# A nanobody against a glutamate-rich helix of IF-3

The most distinctive residue of this site was a glutamate on the face of an acidic helix, held between the nanobody's CDR1 and CDR3 loops. It belonged to the target, translation initiation factor IF-3 from Planctomycetota. Every structure and binding effect described here came from computation, not measurement.

Target sequence: MSEQTKYRVIDRPGPGEVRLIDEEGQQVGVLGRSEALDLATDRDLDLVELNPNTDPPLCKLMDYGKFKYDQSKNAKQTQKVRKVKEVKLRPKTEKHDFDVKLKRARKFIEEGHKVLVTMVYRGREQRHPEIGREVLLRFFEEMEDLAKMEREPLQEARNRMAMVLAKKK

Starting nanobody: QVQLVETGGGLVQPGGSLKLSCAASGSTSSIISMGWYRQAPGKQRELVATMTSGGVTDSEDSVKGRFTISRDNAKNTVYLQMNSLKPEDTAVYYCNAGLRGGGGDRYWGQGTQVTVSS

Here is the predicted structure of the unmutated complex.
Amino acid sequence: MSEQTKYRVIDRPGPGEVRLIDEEGQQVGVLGRSEALDLATDRDLDLVELNPNTDPPLCKLMDYGKFKYDQSKNAKQTQKVRKVKEVKLRPKTEKHDFDVKLKRARKFIEEGHKVLVTMVYRGREQRHPEIGREVLLRFFEEMEDLAKMEREPLQEARNRMAMVLAKKK
Amino acid sequence: QVQLVETGGGLVQPGGSLKLSCAASGSTSSIISMGWYRQAPGKQRELVATMTSGGVTDSEDSVKGRFTISRDNAKNTVYLQMNSLKPEDTAVYYCNAGLRGGGGDRYWGQGTQVTVSS
């Protein structure tokens, strides 16, 4: 489901035959390619090659523009998969940066995503992980009106501590 | 403006108990968390325990199981119940509060001394 199906539209007459299915899904039979194209033209439809690897190739009459539109709409509806978005902080994150990151995290939660809030340490900051933990807790405090702490702050590496926030129910 | 006043400190023997209180006054409706920090002589101020307005708590590993943070249902006061006190708990204990939109900044009380000694 990661990609939309694309078919070849036959827009030129030529030799050979096709196995044709009409716009209502009924099998018309095996026709010459030019004959099938004429039929599509007469019905103001496209001649679309569904399977080029059969002999003769399988084709269908359809409005290909409408097909692509419907396929795009259905793919969007079926991609309601919640994702985990990451927001990174530093132990010395200043108020402005904190507020920018907070706004971003709140938006992700409102959109139904989980948020991985990661504290990144550099150099001597690694010796004082408690400072970053406090910043993570302050970040959660500002989000508690719409989020819950799904996973508490956990040291994931020497230079990294993270927590996971999710939308309240 | 929020004002915080700590009470309940004092001298206690090892193994004893104390209960600290912190009364908040002023614009208390904007408080989103309250907590306790401590500072021992020659050391940096460190987190002891916090509680969010939603009741989520966190505490330092060395005090887990011994210290309990709680609050008054009438609001405006947070407590720290300290049990099984040890000499290393000796410090000035500070109440603090976080306000909505404060960007992680804290408001602090004046502190109350806790001394654990034989």

Numbering runs sequentially along each chain, with no antibody scheme. That glutamate, target E141, met nanobody I32, S33 and R106. CDR2 lay against target F140 and E144, and CDR3 reached toward target K95 and E142. Each step made one change to the template, the best design up to that point.

## G104E

G104E in CDR3, compared with the template, was predicted to reduce affinity sharply. The glycine had only grazed target F98, R138 and E142, and the variant could not be placed reliably. A new carboxylate near an acidic helix may have been unwelcome, or the loop may have needed glycine's flexibility. G104 stayed.

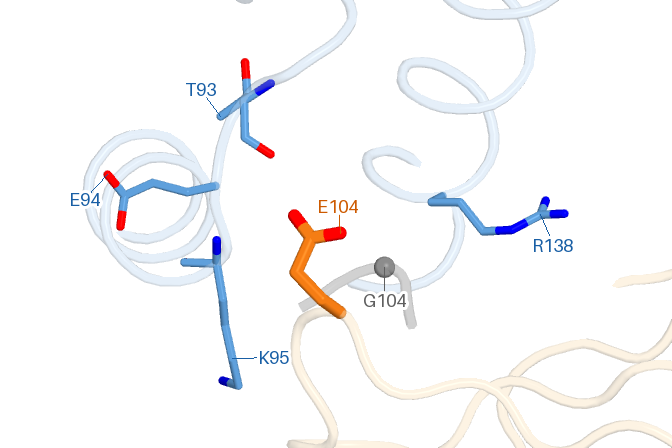
G104E laid onto the earlier pose near target K95 and R138, with the old side chain gray, the new one orange and target residues blue. Only one of the repeated predictions is pictured each time, with dashes for its possible hydrogen bonds; the text follows the consensus of the predictions, so the two can differ.

## G101F

Think of G101F, also in CDR3, as a large downgrade to predicted binding. The glycine backbone had hydrogen-bonded to target K95 and E142, while the variant found no convincing position. A bulky ring probably prevented that close approach of the main chain, and the change was dropped.

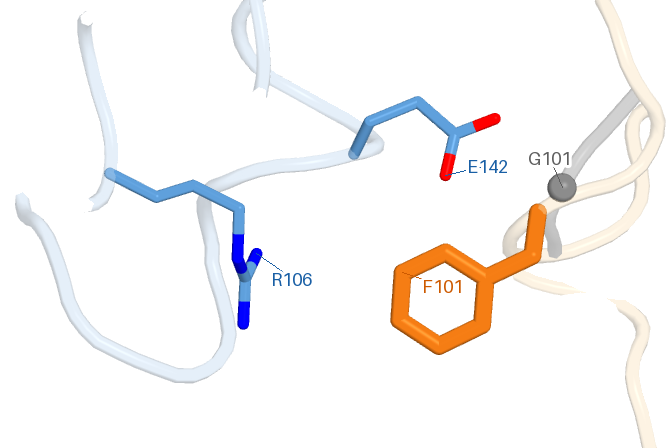
G101F laid onto the earlier pose, with the target's R106 and E142.

## G103F

For modelled binding, G103F was beneficial. This CDR3 glycine had merely brushed target K95, F98, D99 and E142, whereas phenylalanine packed against K95, F98 and R138. The ring seems to have found room beside another aromatic and the aliphatic stems of two basic residues. This variant became the template.

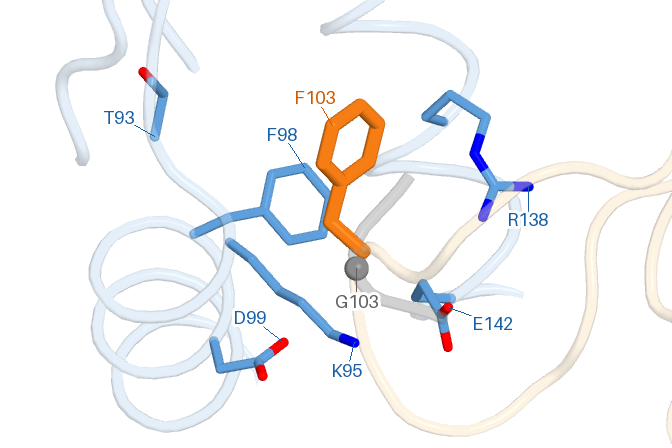
G103F with target K95, F98, D99, R138 and E142.

## R100F

R100F, relative to the new template, was predicted to weaken binding greatly. The CDR3 arginine had only skimmed target E142, yet without it the complex was no longer modelled with confidence. So faint a contact explained little, although a positive charge may have suited the acidic surroundings. R100 was kept.

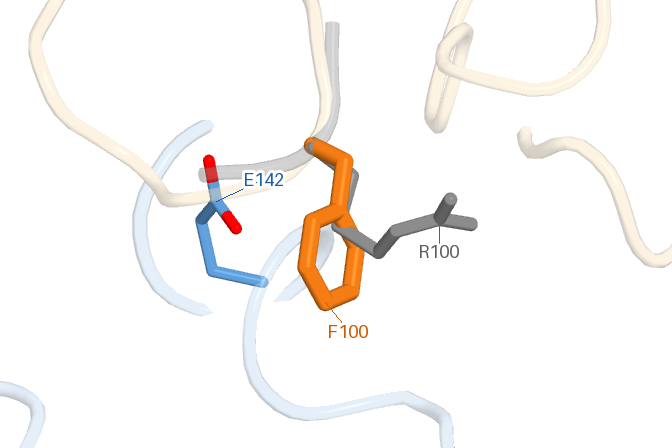
R100F laid onto the earlier pose beside target E142.

## F103I

F103I amounted to a severe downgrade in computed binding. Phenylalanine had rested on target K95, F98 and R138, but the isoleucine variant had no dependable pose. Hydrophobicity alone was apparently insufficient, perhaps because a β-branched side chain fitted the loop and surface less well than a flat ring. F103 remained.

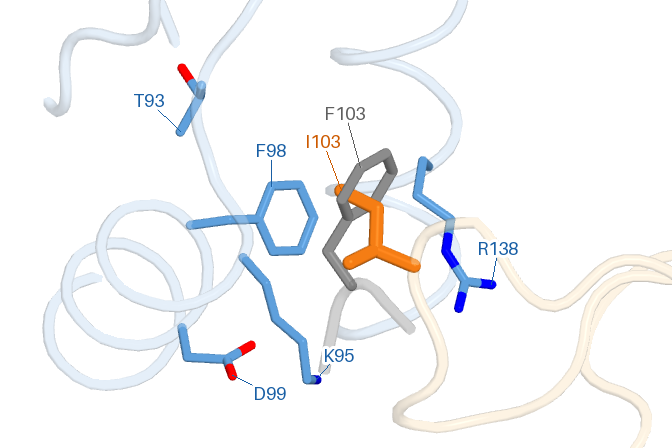
F103I with target K95, F98, D99 and R138.

## V56W

For predicted binding, V56W in CDR2 was favorable. Valine had packed only on target F140; tryptophan also covered L137, M149 and E152. The broad indole plausibly buried a largely hydrophobic patch between helix and strand. Nanobody D58 lost its packing on L137 and now sat near the like charge of E152, but the change was carried forward.

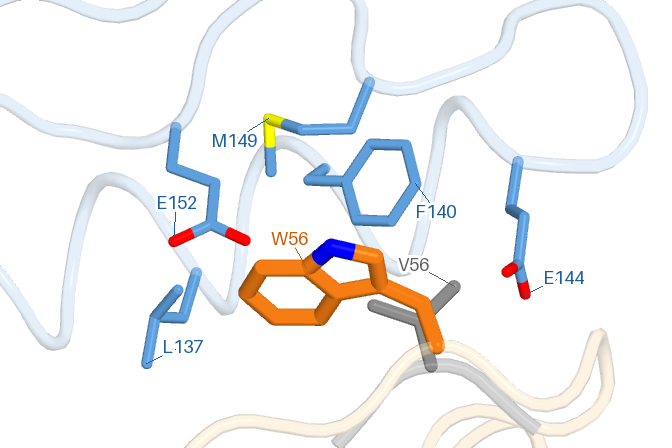
V56W with target L137, F140, E144, M149 and E152.

## D58Y

D58Y in CDR2, set against that template, was predicted to enhance affinity. Aspartate had formed a salt bridge with target R133 while lying close to E152. Tyrosine hydrogen-bonded to R133 and packed on both R133 and L137, and framework E60 took up a salt bridge with R133. The gain probably combined added packing with relief of repulsion. Y58 joined the template.

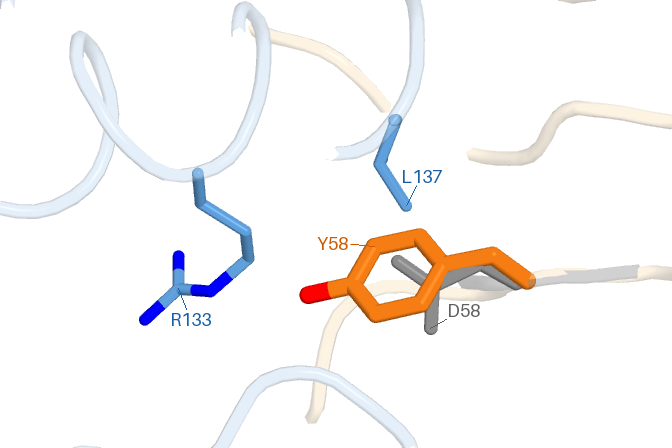
D58Y with target R133 and L137.

## G54P

Think of G54P in CDR2 as a major setback for expected binding. The glycine backbone had hydrogen-bonded to target E144; proline, which has no amide hydrogen to donate, only packed there. Nanobody Y37 also lost its hydrogen bond to target E134, and T52 its packing on F140, suggesting a wider disturbance. G54 stayed.

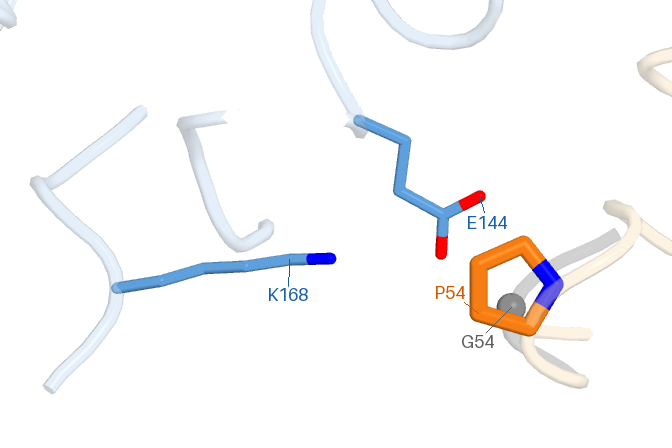
G54P with target E144 and K168.

## R106S

For computed binding, R106S in the nanobody's CDR3 was detrimental. Arginine had made a salt bridge with target E141 and packed on R138 despite their like charges. The variant adopted a different pose, with serine hydrogen-bonded to target K83. So small a side chain may have failed to support the original arrangement, and it was not adopted.

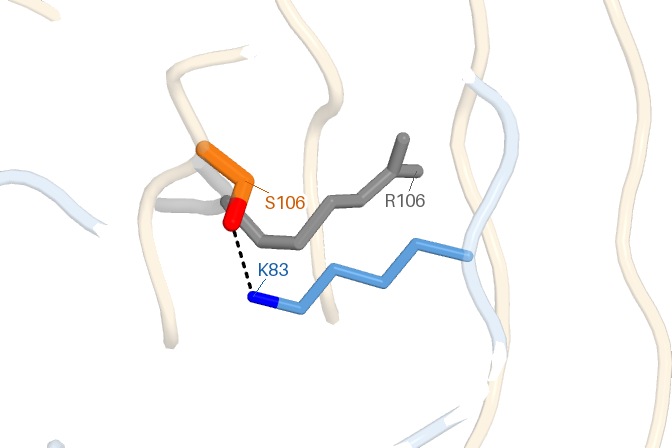
R106S with target K83, the old binder laid onto the new pose.

## R106Y

R106Y, compared with the template, was predicted to roughly preserve affinity. Tyrosine gave up the E141 salt bridge and scarcely reached target R138, and nanobody Y37 lost its hydrogen bond to E134. In exchange, the nanobody's L99 backbone bonded to R138 and F103 packed on target V135. The salt bridge thus seemed dispensable with a large replacement, but the template kept arginine.

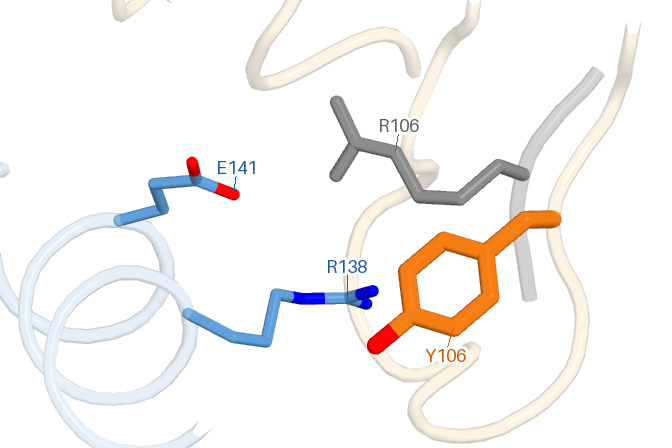
R106Y with target R138 and E141.

## S53V

S53V in CDR2 was best regarded as neutral for predicted binding. Serine and valine alike only grazed target E144, so trading a hydroxyl for a small hydrophobe probably had little to act on. The template was unchanged.

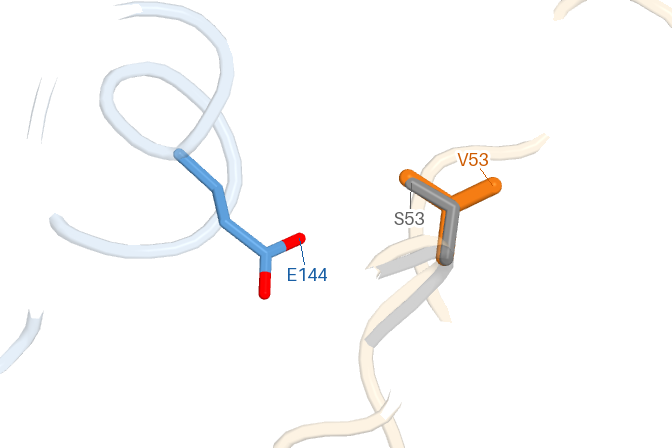
S53V beside target E144.

## T50W

For modelled binding, T50W in CDR2 made little difference. Threonine had hardly reached target E141, while tryptophan packed on E134, L137, R138 and E141 and hydrogen-bonded to E141. Nanobody T52 gained packing on E141 too. The contacts did not explain the flat result, though burying charged groups may have offset the gain. T50 was retained.

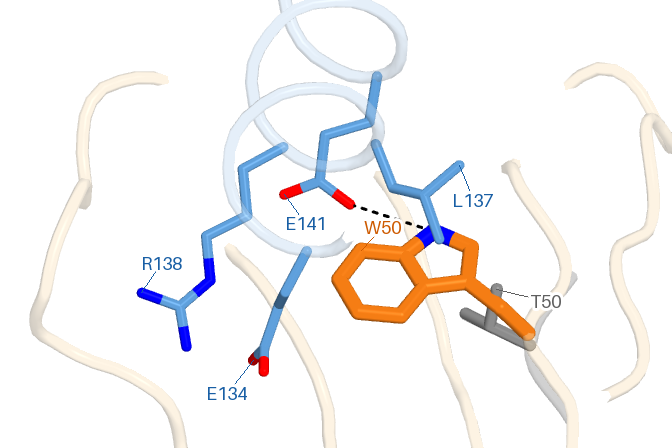
T50W with target E134, L137, R138 and E141.

## S53R

S53R was predicted to leave affinity about where the template had it. Like serine, arginine made only glancing contact with target E144, and no salt bridge formed despite the opposite charges. Position 53 appeared to be peripheral, and serine stayed.

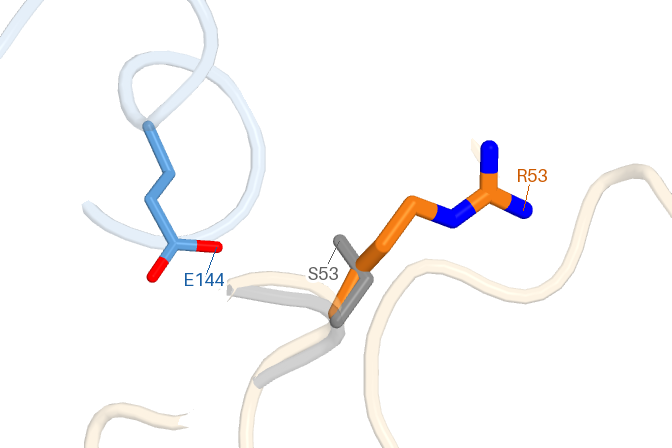
S53R beside target E144.

## F103V

Think of F103V as a downgrade to predicted binding. In this template phenylalanine packed on target K95 and F98. Valine kept only F98, and nanobody R106 lost its packing on target R138. As with isoleucine, a branched aliphatic seemed a poor substitute for the ring, so F103 was kept.

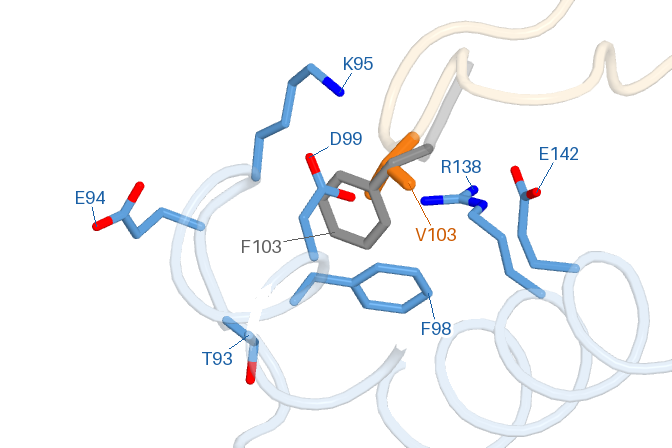
F103V with target K95, F98, R138 and E142.

## Y58Q

For expected binding, Y58Q was strongly detrimental. Glutamine still packed on target L137 but lost tyrosine's hydrogen bond and packing with R133, and the salt bridge from nanobody E60 to R133 went too. Since glutamine is also uncharged, tyrosine's advantage over aspartate probably involved more than removing a charge. Y58 remained.

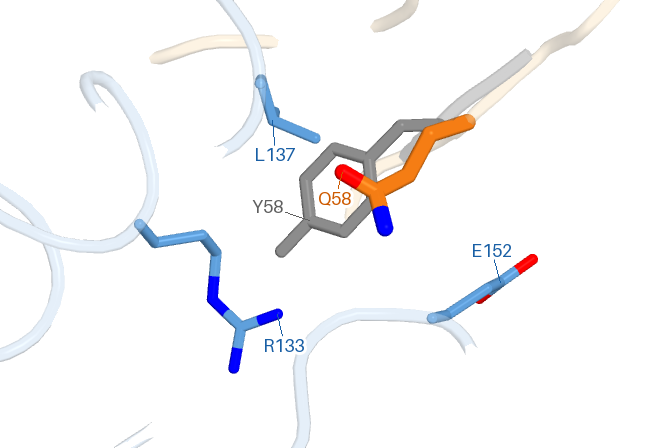
Y58Q with target R133, L137 and E152.

## I32F

I32F in CDR1, compared with the template, was predicted to reduce affinity markedly. Both side chains packed on target E141 and E142, but contacts shifted elsewhere. Nanobody R100 lost a salt bridge it had by now formed with target D145, along with its proximity to the target's like-charged R106, and nanobody R106 stopped packing on R138. New contacts, from T52 to target E141 and K64 to target E152, evidently did not compensate. The larger ring may have displaced CDR3, and I32 stayed.

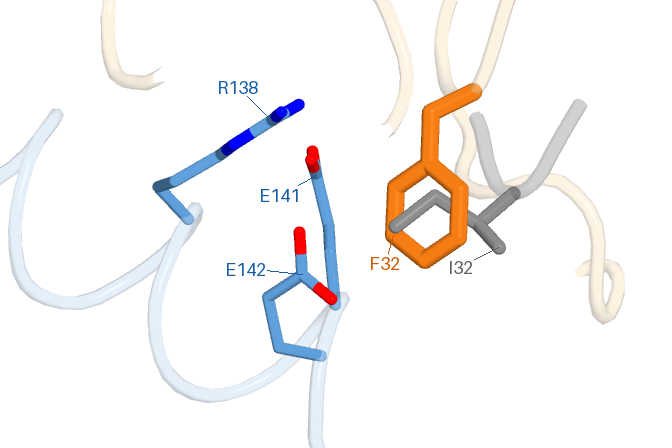
I32F with target R138, E141 and E142.

## G103F, V56W and D58Y together

The best design carried these three changes. It was predicted to bind far better than the starting nanobody, with a confidently modelled interface.

Final nanobody: QVQLVETGGGLVQPGGSLKLSCAASGSTSSIISMGWYRQAPGKQRELVATMTSGGWTYSEDSVKGRFTISRDNAKNTVYLQMNSLKPEDTAVYYCNAGLRGGFGDRYWGQGTQVTVSS

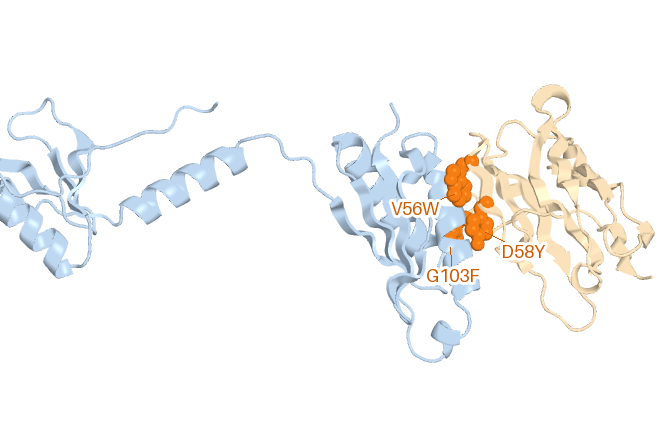
The whole final complex, with the target pale blue, the nanobody pale orange and the side chains that differ from the start as orange spheres.

## What this target wants from a binder

The predictions favored aromatic side chains at particular places around a polar core: phenylalanine at nanobody position 103 against target K95 and F98, tryptophan at 56 over L137, F140 and M149, and tyrosine at 58 against R133, supported by E60.

Along the acidic helix they favored glycine at nanobody positions 54 and 101, whose backbones bonded to the target, arginine at 100 near E142 and D145, and isoleucine over phenylalanine at 32. Nanobody S33, Y37 and T52 hydrogen-bonded to target E141, E134 and E144 respectively, and L47 packed on E134, but none was varied. Position 106 accepted arginine or tyrosine, while the changes at 50 and 53 brought no predicted gain.

The models argued against phenylalanine at 32, 100 or 101, glutamate at 104, proline at 54, serine at 106, glutamine at 58 and β-branched residues at 103. They favored added bulk only where it seemed to reach open surface without disturbing the loops' existing contacts.